Designing a nanobody against Immunity protein 10

The target is Immunity protein 10 from Actinomycetes, or possibly one domain of it. Its site consists of strands rich in small and nonpolar residues, bordered by acidic loops and a helical stretch.

Target sequence: MSYRFVARAVGVEIDPDGYFIEAGVAEGPDGSGFVLLFMCDGAEPDEQDVSLGLDTHCVVTADQGTAYGCVREAVLTDDVLRVSLDPSSLDALRLEDAEIEAVLEAPAEDIARFREVLARVLAYGREDARPVRVAI

Starting nanobody sequence: QVQLQESGGGLVQAGGSLRLSCAASGTISSINFYGWYRQAPGKERELVAGIVSWGATNYADSVKSRFTISRDNAKNTVYLQMNSLKPEDTAVYYCAANNLIKPYLAYWGQGTQVTVSS

In silico complex, binder last:
């Protein structure tokens, strides 16, 4: 039903020049193993982005599996991140499960910053591609 | 425009080590992923190791525990430390730099030959 792992690496990056915003979790403390990256552009979408369908958040996995506008629900409670993905995106993400749970084993300050940046990423872009539920 | 220059390749005996370097220049602020790929004769190019801007890494199963990717942000340089080398690691190694959100922002180095003799 769901894939559950312990995330020992939790991180964010906001590019100061506005090229990208990212929030990620990884199984290994060195960033290895199972990985979910939640990303968006730092700038408002331009016409090229819209025409290519890049005017949404995206998710990237360990071997560059990538899908756009694919998060349906994201809930972060008790340091467990629960993500529901659009099942039609699983092949592009190179994933077997649309329901993913990450138990965050990271410093509280890192989790707090991850929460803030993830909320920003999931609010990016065209409204009909945003998650139907965000409780983080 | 991003330019990538690999160095550090060469001939080494099995069991030896090499360290590859990839110096990035140009408009590198758009890049949030660096990867090392390799291509042996008659094979498809494969991702060997990758690193994202906040530090998460990924490795091909065939190189796990033997290879380590790292990044020096001050020098805009990505490294691949290759230990316990085997003849099957023989390939041209390429550095790649991407924006993971916009797949049209992808750049490749010219490649550096690694040859592992038995």
């Amino acid at each position: 039903m769901s894939y559950r792992f312990v995330a020992r690496a939790v991180g964010v990056e906001i590019d100061p020049d506005g090229y990208f915003i990212e929030a990620g979790v990884a199984e290994g403390p060195d960033g290895s193993g199972f990985v979910l990256l939640f990303m968006c552009d730092g700038a408002e979408p331009d016409e090229q982005d819209v025409s290519l369908g890049l005017d949404t958040h995206c998710v990237v996995t360990a071997d560059q599996g990538t899908a756009y506008g694919c998060v349906r629900e994201a809930v972060l409670t008790d340091d467990v991140l629960r993500v529901s993905l659009d099942p039609s995106s699983l092949d592009a993400l190179r994933l077997e499960d649309a329901e993913i749970e990450a138990v965050l084993e990271a410093p509280a300050e890192d989790i707090a910053r991850f929460r803030e940046v993830l909320a920003r990423v999931l609010a990016y872009g065209r409204e009909d591609a945003r998650p139907v539920r965000v409780a983080i | 425009q991003v330019q990538l220059q690999e160095s550090g390749g060469g001939l080494v005996q099995a069991g030896g080590s090499l360290r590859l370097s990839c110096a990035a220049s140009g408009t590198i602020s758009s890049i949030n992923f660096y990867g090392w790929y390799r291509q042996a004769p008659g094979k498809e190019r494969e991702l060997v190791a990758g690193i994202v801007s906040w530090g998460a890494t990924n490795y091909a199963d065939s190189v796990k525990s033997r290879f380590t990717i790292s990044r020096d942000n001050a020098k805009n340089t990505v490294y691949l430390q290759m230990n316990s080398l085997k003849p099957e690691d023989t390939a041209v190694y390429y550095c790649a730099a991407n924006n993971l959100i916009k797949p049209y922002l992808a750049y490749w180095g010219q490649g550096t030959q690694v040859t592992v003799s038995s």

Numbering is sequential along each chain and follows no antibody scheme. All structures and binding outcomes here are computed predictions, with no measurements behind them.

In the starting binder, CDR1 lies against target Y19 and F20, while W54 of CDR2 covers the strands around target G11 and G24. In CDR3, I101 sits among target F20, M39, C40 and C58, and K102 forms salt bridges with target D41 and D49. Each trial modifies the baseline, the best design so far.

Trial 1 makes S30A in CDR1, where the serine rests on target Y19. In the prediction, the mutant looks like a wash, and the baseline stays. Alanine touches the same ring, suggesting that the hydroxyl adds little.

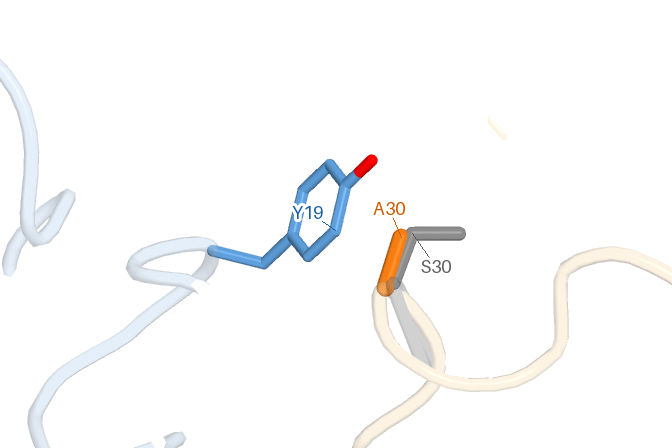
S30A beside target Y19, with the old side chain gray, the new one orange and target residues blue. Only one of the repeated predictions is pictured each time, with dashes for its possible hydrogen bonds; some don't hold up in repeat predictions, and the text doesn't count them.

Trial 2 makes N32K/L100D. Binder N32 touches target F20, and L100 in CDR3 meets target M39 and V60. As computed, the pair appears to compromise binding severely and is dropped. No reliable pose emerges. Charges may be costly beside these nonpolar residues, but neither substitution is tested alone.

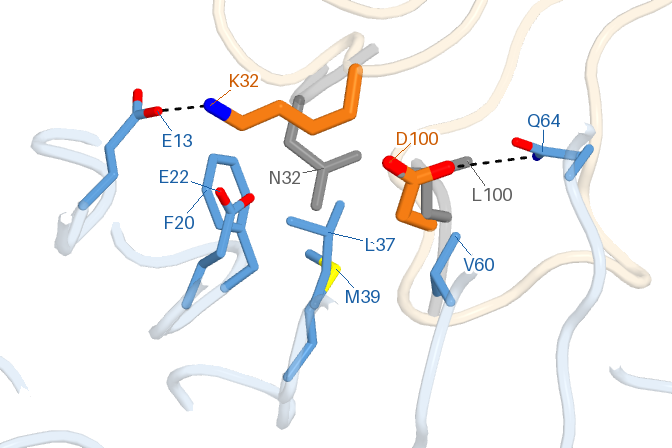
N32K/L100D with target residues including F20, E22, M39 and V60.

Trial 3 makes N32G, removing the side chain that meets target F20. By the model's reckoning, the variant is a far weaker binder than the baseline, which stands. Its placement is uncertain, but glycine may both sacrifice packing and loosen CDR1.

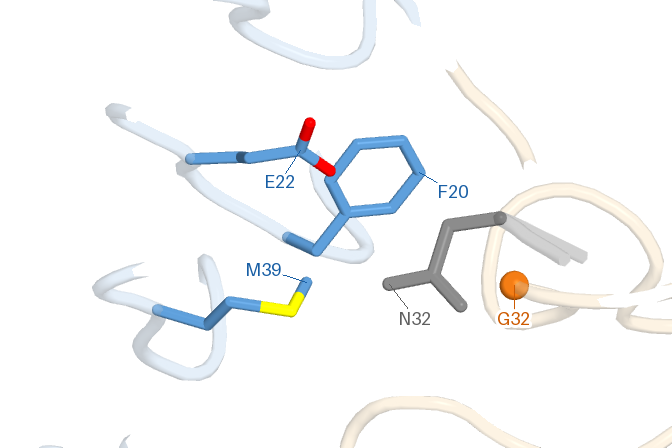
N32G with target F20, E22 and M39.

Trial 4 makes S30I/T57L. Binder S30 touches target Y19, while T57 in CDR2 hydrogen-bonds to the backbone of target D30 and G31. If both are introduced, binding is predicted to improve greatly, and this becomes the baseline. I30 lies on target Y19, and L57 packs against target D30 while keeping the G31 backbone bond. The binder's W54 backbone gains a bond to target E22, though S29 and A56 lose packing on target D17 and G31. Larger nonpolar groups may cover the site's edges better, but the credit cannot be divided.

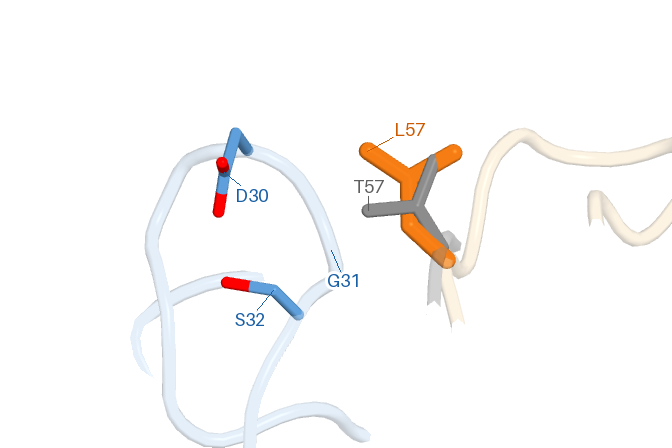
T57L with target D30, G31 and S32.

Trial 5 makes P103V in CDR3, where proline leans on target L54. The variant is predicted to lower affinity and is set aside. Valine only grazes target Y68, and binder Y104 loses a hydrogen bond to target D49. Proline's rigidity probably helps position the loop.

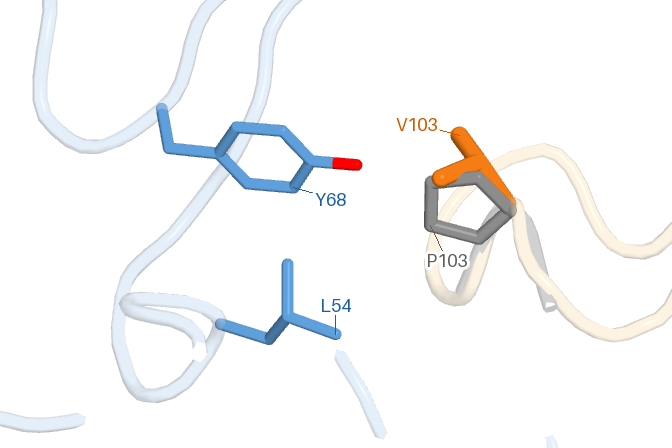
P103V with target L54 and Y68.

Trial 6 makes S29D/I31L/V52L/Y104A. Binder S29 touches target Y19, I31 brushes target F20, and V52 meets target L37. Binder Y104 lies on target Q48, L52 and L54 and bonds to D49. Relative to the baseline, the modelled interaction is much weaker, so nothing is kept. Without a dependable pose, plausible causes include losing the aromatic ring and placing an acid near target D17.

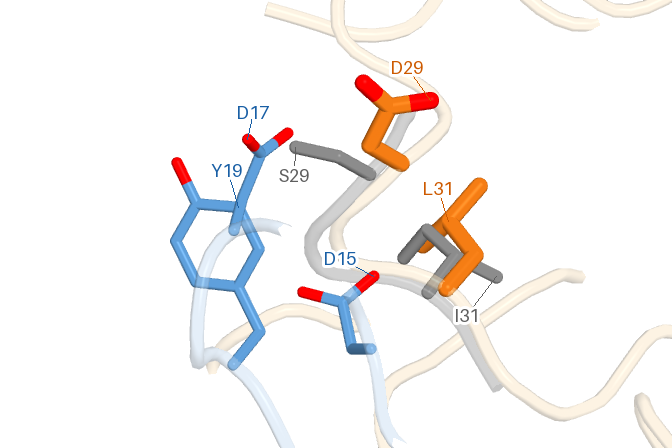
S29D/I31L with target D15, D17 and Y19.

Trial 7 makes I101W. The isoleucine nestles among target F20, M39, C40 and C58, its backbone bonded to target Y68. The mutant looks like a large step backward in predicted binding and is discarded. The model cannot place it with confidence. Tryptophan is probably too bulky for this pocket.

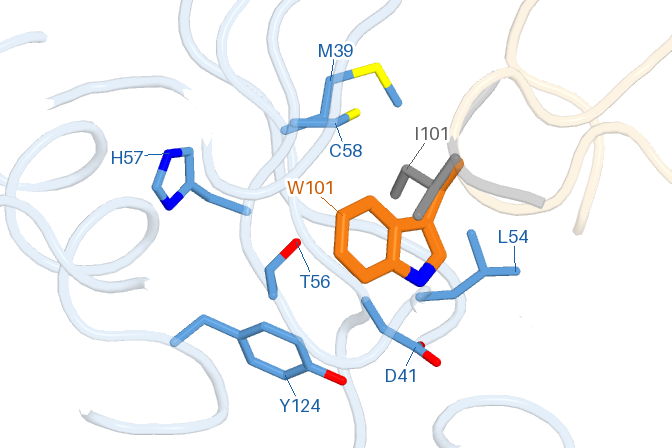
I101W with target residues including M39, D41, L54 and C58.

Trial 8 makes L100Q, replacing a leucine that now touches target M39. In the calculation, it appears to boost binding and joins the baseline. Glutamine lies against target V60. Binder S29 gains a bond to target D17, N32 reaches target M39, and W54 reaches target A26, while some packing on target L37 and D30 disappears. A neutral amide may suit a partly exposed position, though these scattered shifts give no single explanation.

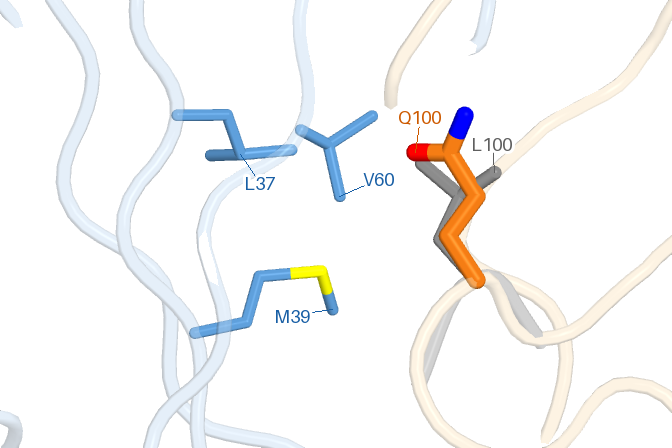
L100Q with target L37, M39 and V60.

Trial 9 makes N32L/L57T/N99M/Y104N. Binder N32 touches target F20 and M39 and bonds to E22, L57 holds the backbone bond to target G31, and N99 skims target Y19 and F20. Binder Y104 covers the target's helical stretch. The model rates the variant a far weaker binder, and the baseline holds. No trustworthy pose results, but losing the N32 amide or Y104 ring could be responsible.

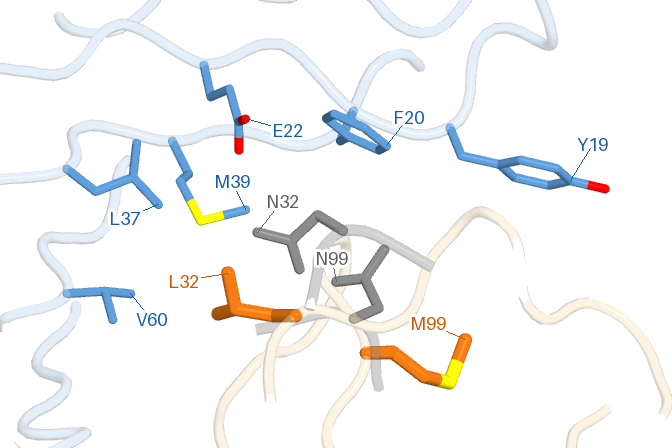
N32L/N99M with target residues including Y19, F20, E22 and M39.

Trial 10 makes F33Y/V52L/S53L/K102R. Binder F33 touches target Q64, V52 grazes target E22 and L37, and S53 bonds to E22. Binder K102 pairs with target D41 and D49 and touches L54. With these introduced, binding is expected to weaken sharply, so none carries forward. The pose is unresolved. All four side chains grow, making crowding a reasonable guess.

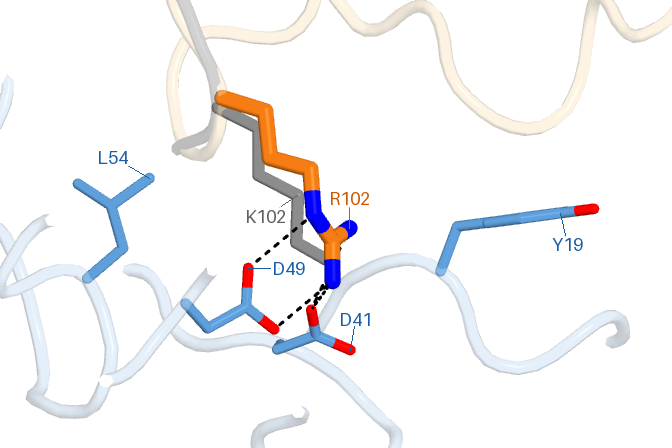
K102R with target Y19, D41, D49 and L54.

Trial 11 makes L57Y, at the residue whose backbone bonds to target G31. The variant is computed to be affinity-lowering, and leucine stays. Tyrosine keeps that bond, adds one to target D30, and packs against D30 and S32. However, binder N58 and Y104 lose their bonds to target A62 and D49. The local gains may come at the expense of fit elsewhere.

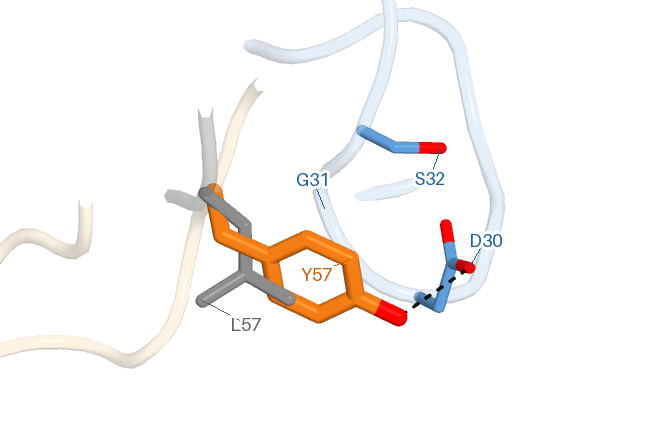
L57Y with target D30, G31 and S32.

Trial 12 makes V52T/S53G in CDR2. The valine lightly contacts target E22 and L37, and the serine bonds to E22. Compared with the baseline, the predicted interaction is weaker, and the pair is not adopted. T52 keeps those light contacts, while G53 merely brushes target E13. Binder W54 gains bonds to target E13 and E22 and packing on L37. Yet binder S29 and Y37 lose bonds to target D17 and Q64, and N32 leaves target M39, losses that may outweigh the gains.

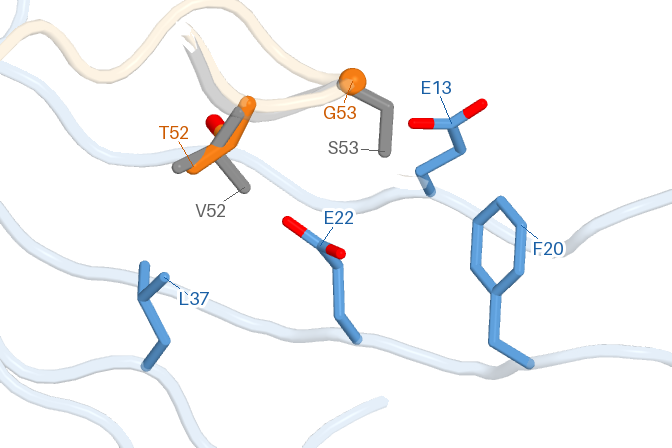
V52T/S53G with target E13, F20, E22 and L37.

Trial 13 makes L57T/N99R/I101L/Y104E. Binder L57 bonds to target G31, N99 skims target Y19 and F20, I101 fills the pocket by target M39, and Y104 covers the helical stretch. The mutant looks like a major setback in the prediction and is dropped. It has no convincing pose. Glutamate near target D49 may be repelled, and leucine may fit the pocket poorly.

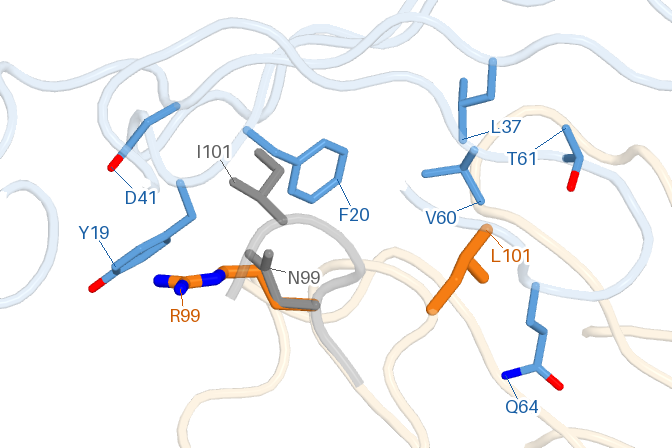
N99R/I101L laid onto the earlier design's pose, with target residues including Y19, F20, D41 and V60.

Trial 14 makes N58S in CDR2, where asparagine bonds to the backbone of target A62. As modelled, it appears neutral, leaving the baseline unchanged. Serine scarcely reaches A62, so that bond seems dispensable.

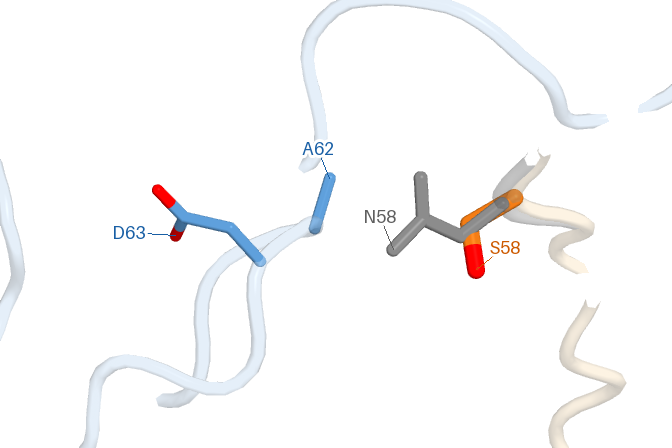
N58S with target A62 and D63.

Trial 15 makes V52T/S53G/N58S/N98L. Binder V52 grazes target E22 and L37, S53 bonds to target E22, and N58 bonds to target A62. N98 in CDR3 has no lasting target contact. By the model's estimate, the variant is a stronger binder, and it becomes the baseline. S58 keeps the A62 bond, T52 and G53 make only light contacts, and L98 brushes target Q64. Binder W54 trades its backbone bond to target E22 for a side-chain bond and regains target L37, while L57 regains target D30. Binder N32 loses its contacts with target E22 and M39. Since V52T/S53G alone fares worse and N58S is neutral, N98L or the combination may be responsible. The contacts do not settle which.

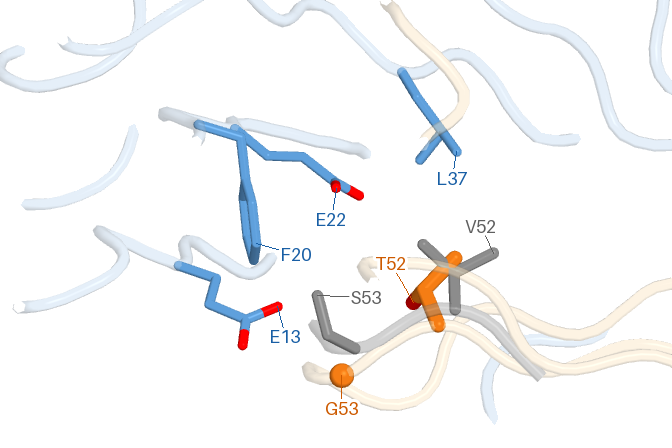
V52T/S53G within the four-substitution variant, with target E13, F20, E22 and L37.

The best design overall carries S30I/V52T/S53G/T57L/N58S/N98L/L100Q. It is predicted to bind far better than the start, with a confidently modelled interface.

Final sequence: QVQLQESGGGLVQAGGSLRLSCAASGTISIINFYGWYRQAPGKERELVAGITGWGALSYADSVKSRFTISRDNAKNTVYLQMNSLKPEDTAVYYCAALNQIKPYLAYWGQGTQVTVSS

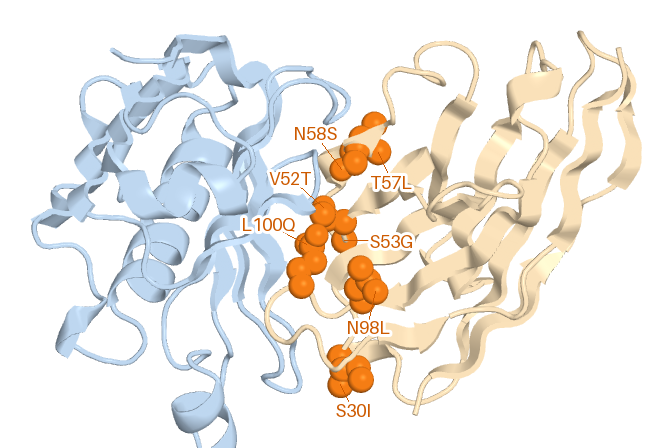
The final complex, with the target pale blue, the binder pale orange and side chains that differ from the start as orange spheres.

Against this target, the predictions favor a binder with tryptophan at 54 across the strands, isoleucine at 101 in the nonpolar pocket, and lysine at 102 between target D41 and D49. They also favor proline at 103 and tyrosine at 104 near target L54, asparagine at 32 against target F20, and neutral glutamine at 100. Aliphatic side chains at 30 and 57 are favored as a pair, whereas threonine at 52 and glycine at 53 appear helpful only alongside other substitutions. The predictions argue against glycine at 32, valine at 103, and bulky aromatics at 57 or 101. Acids at 29, 100 or 104 also look risky, although that evidence comes only from combined substitutions.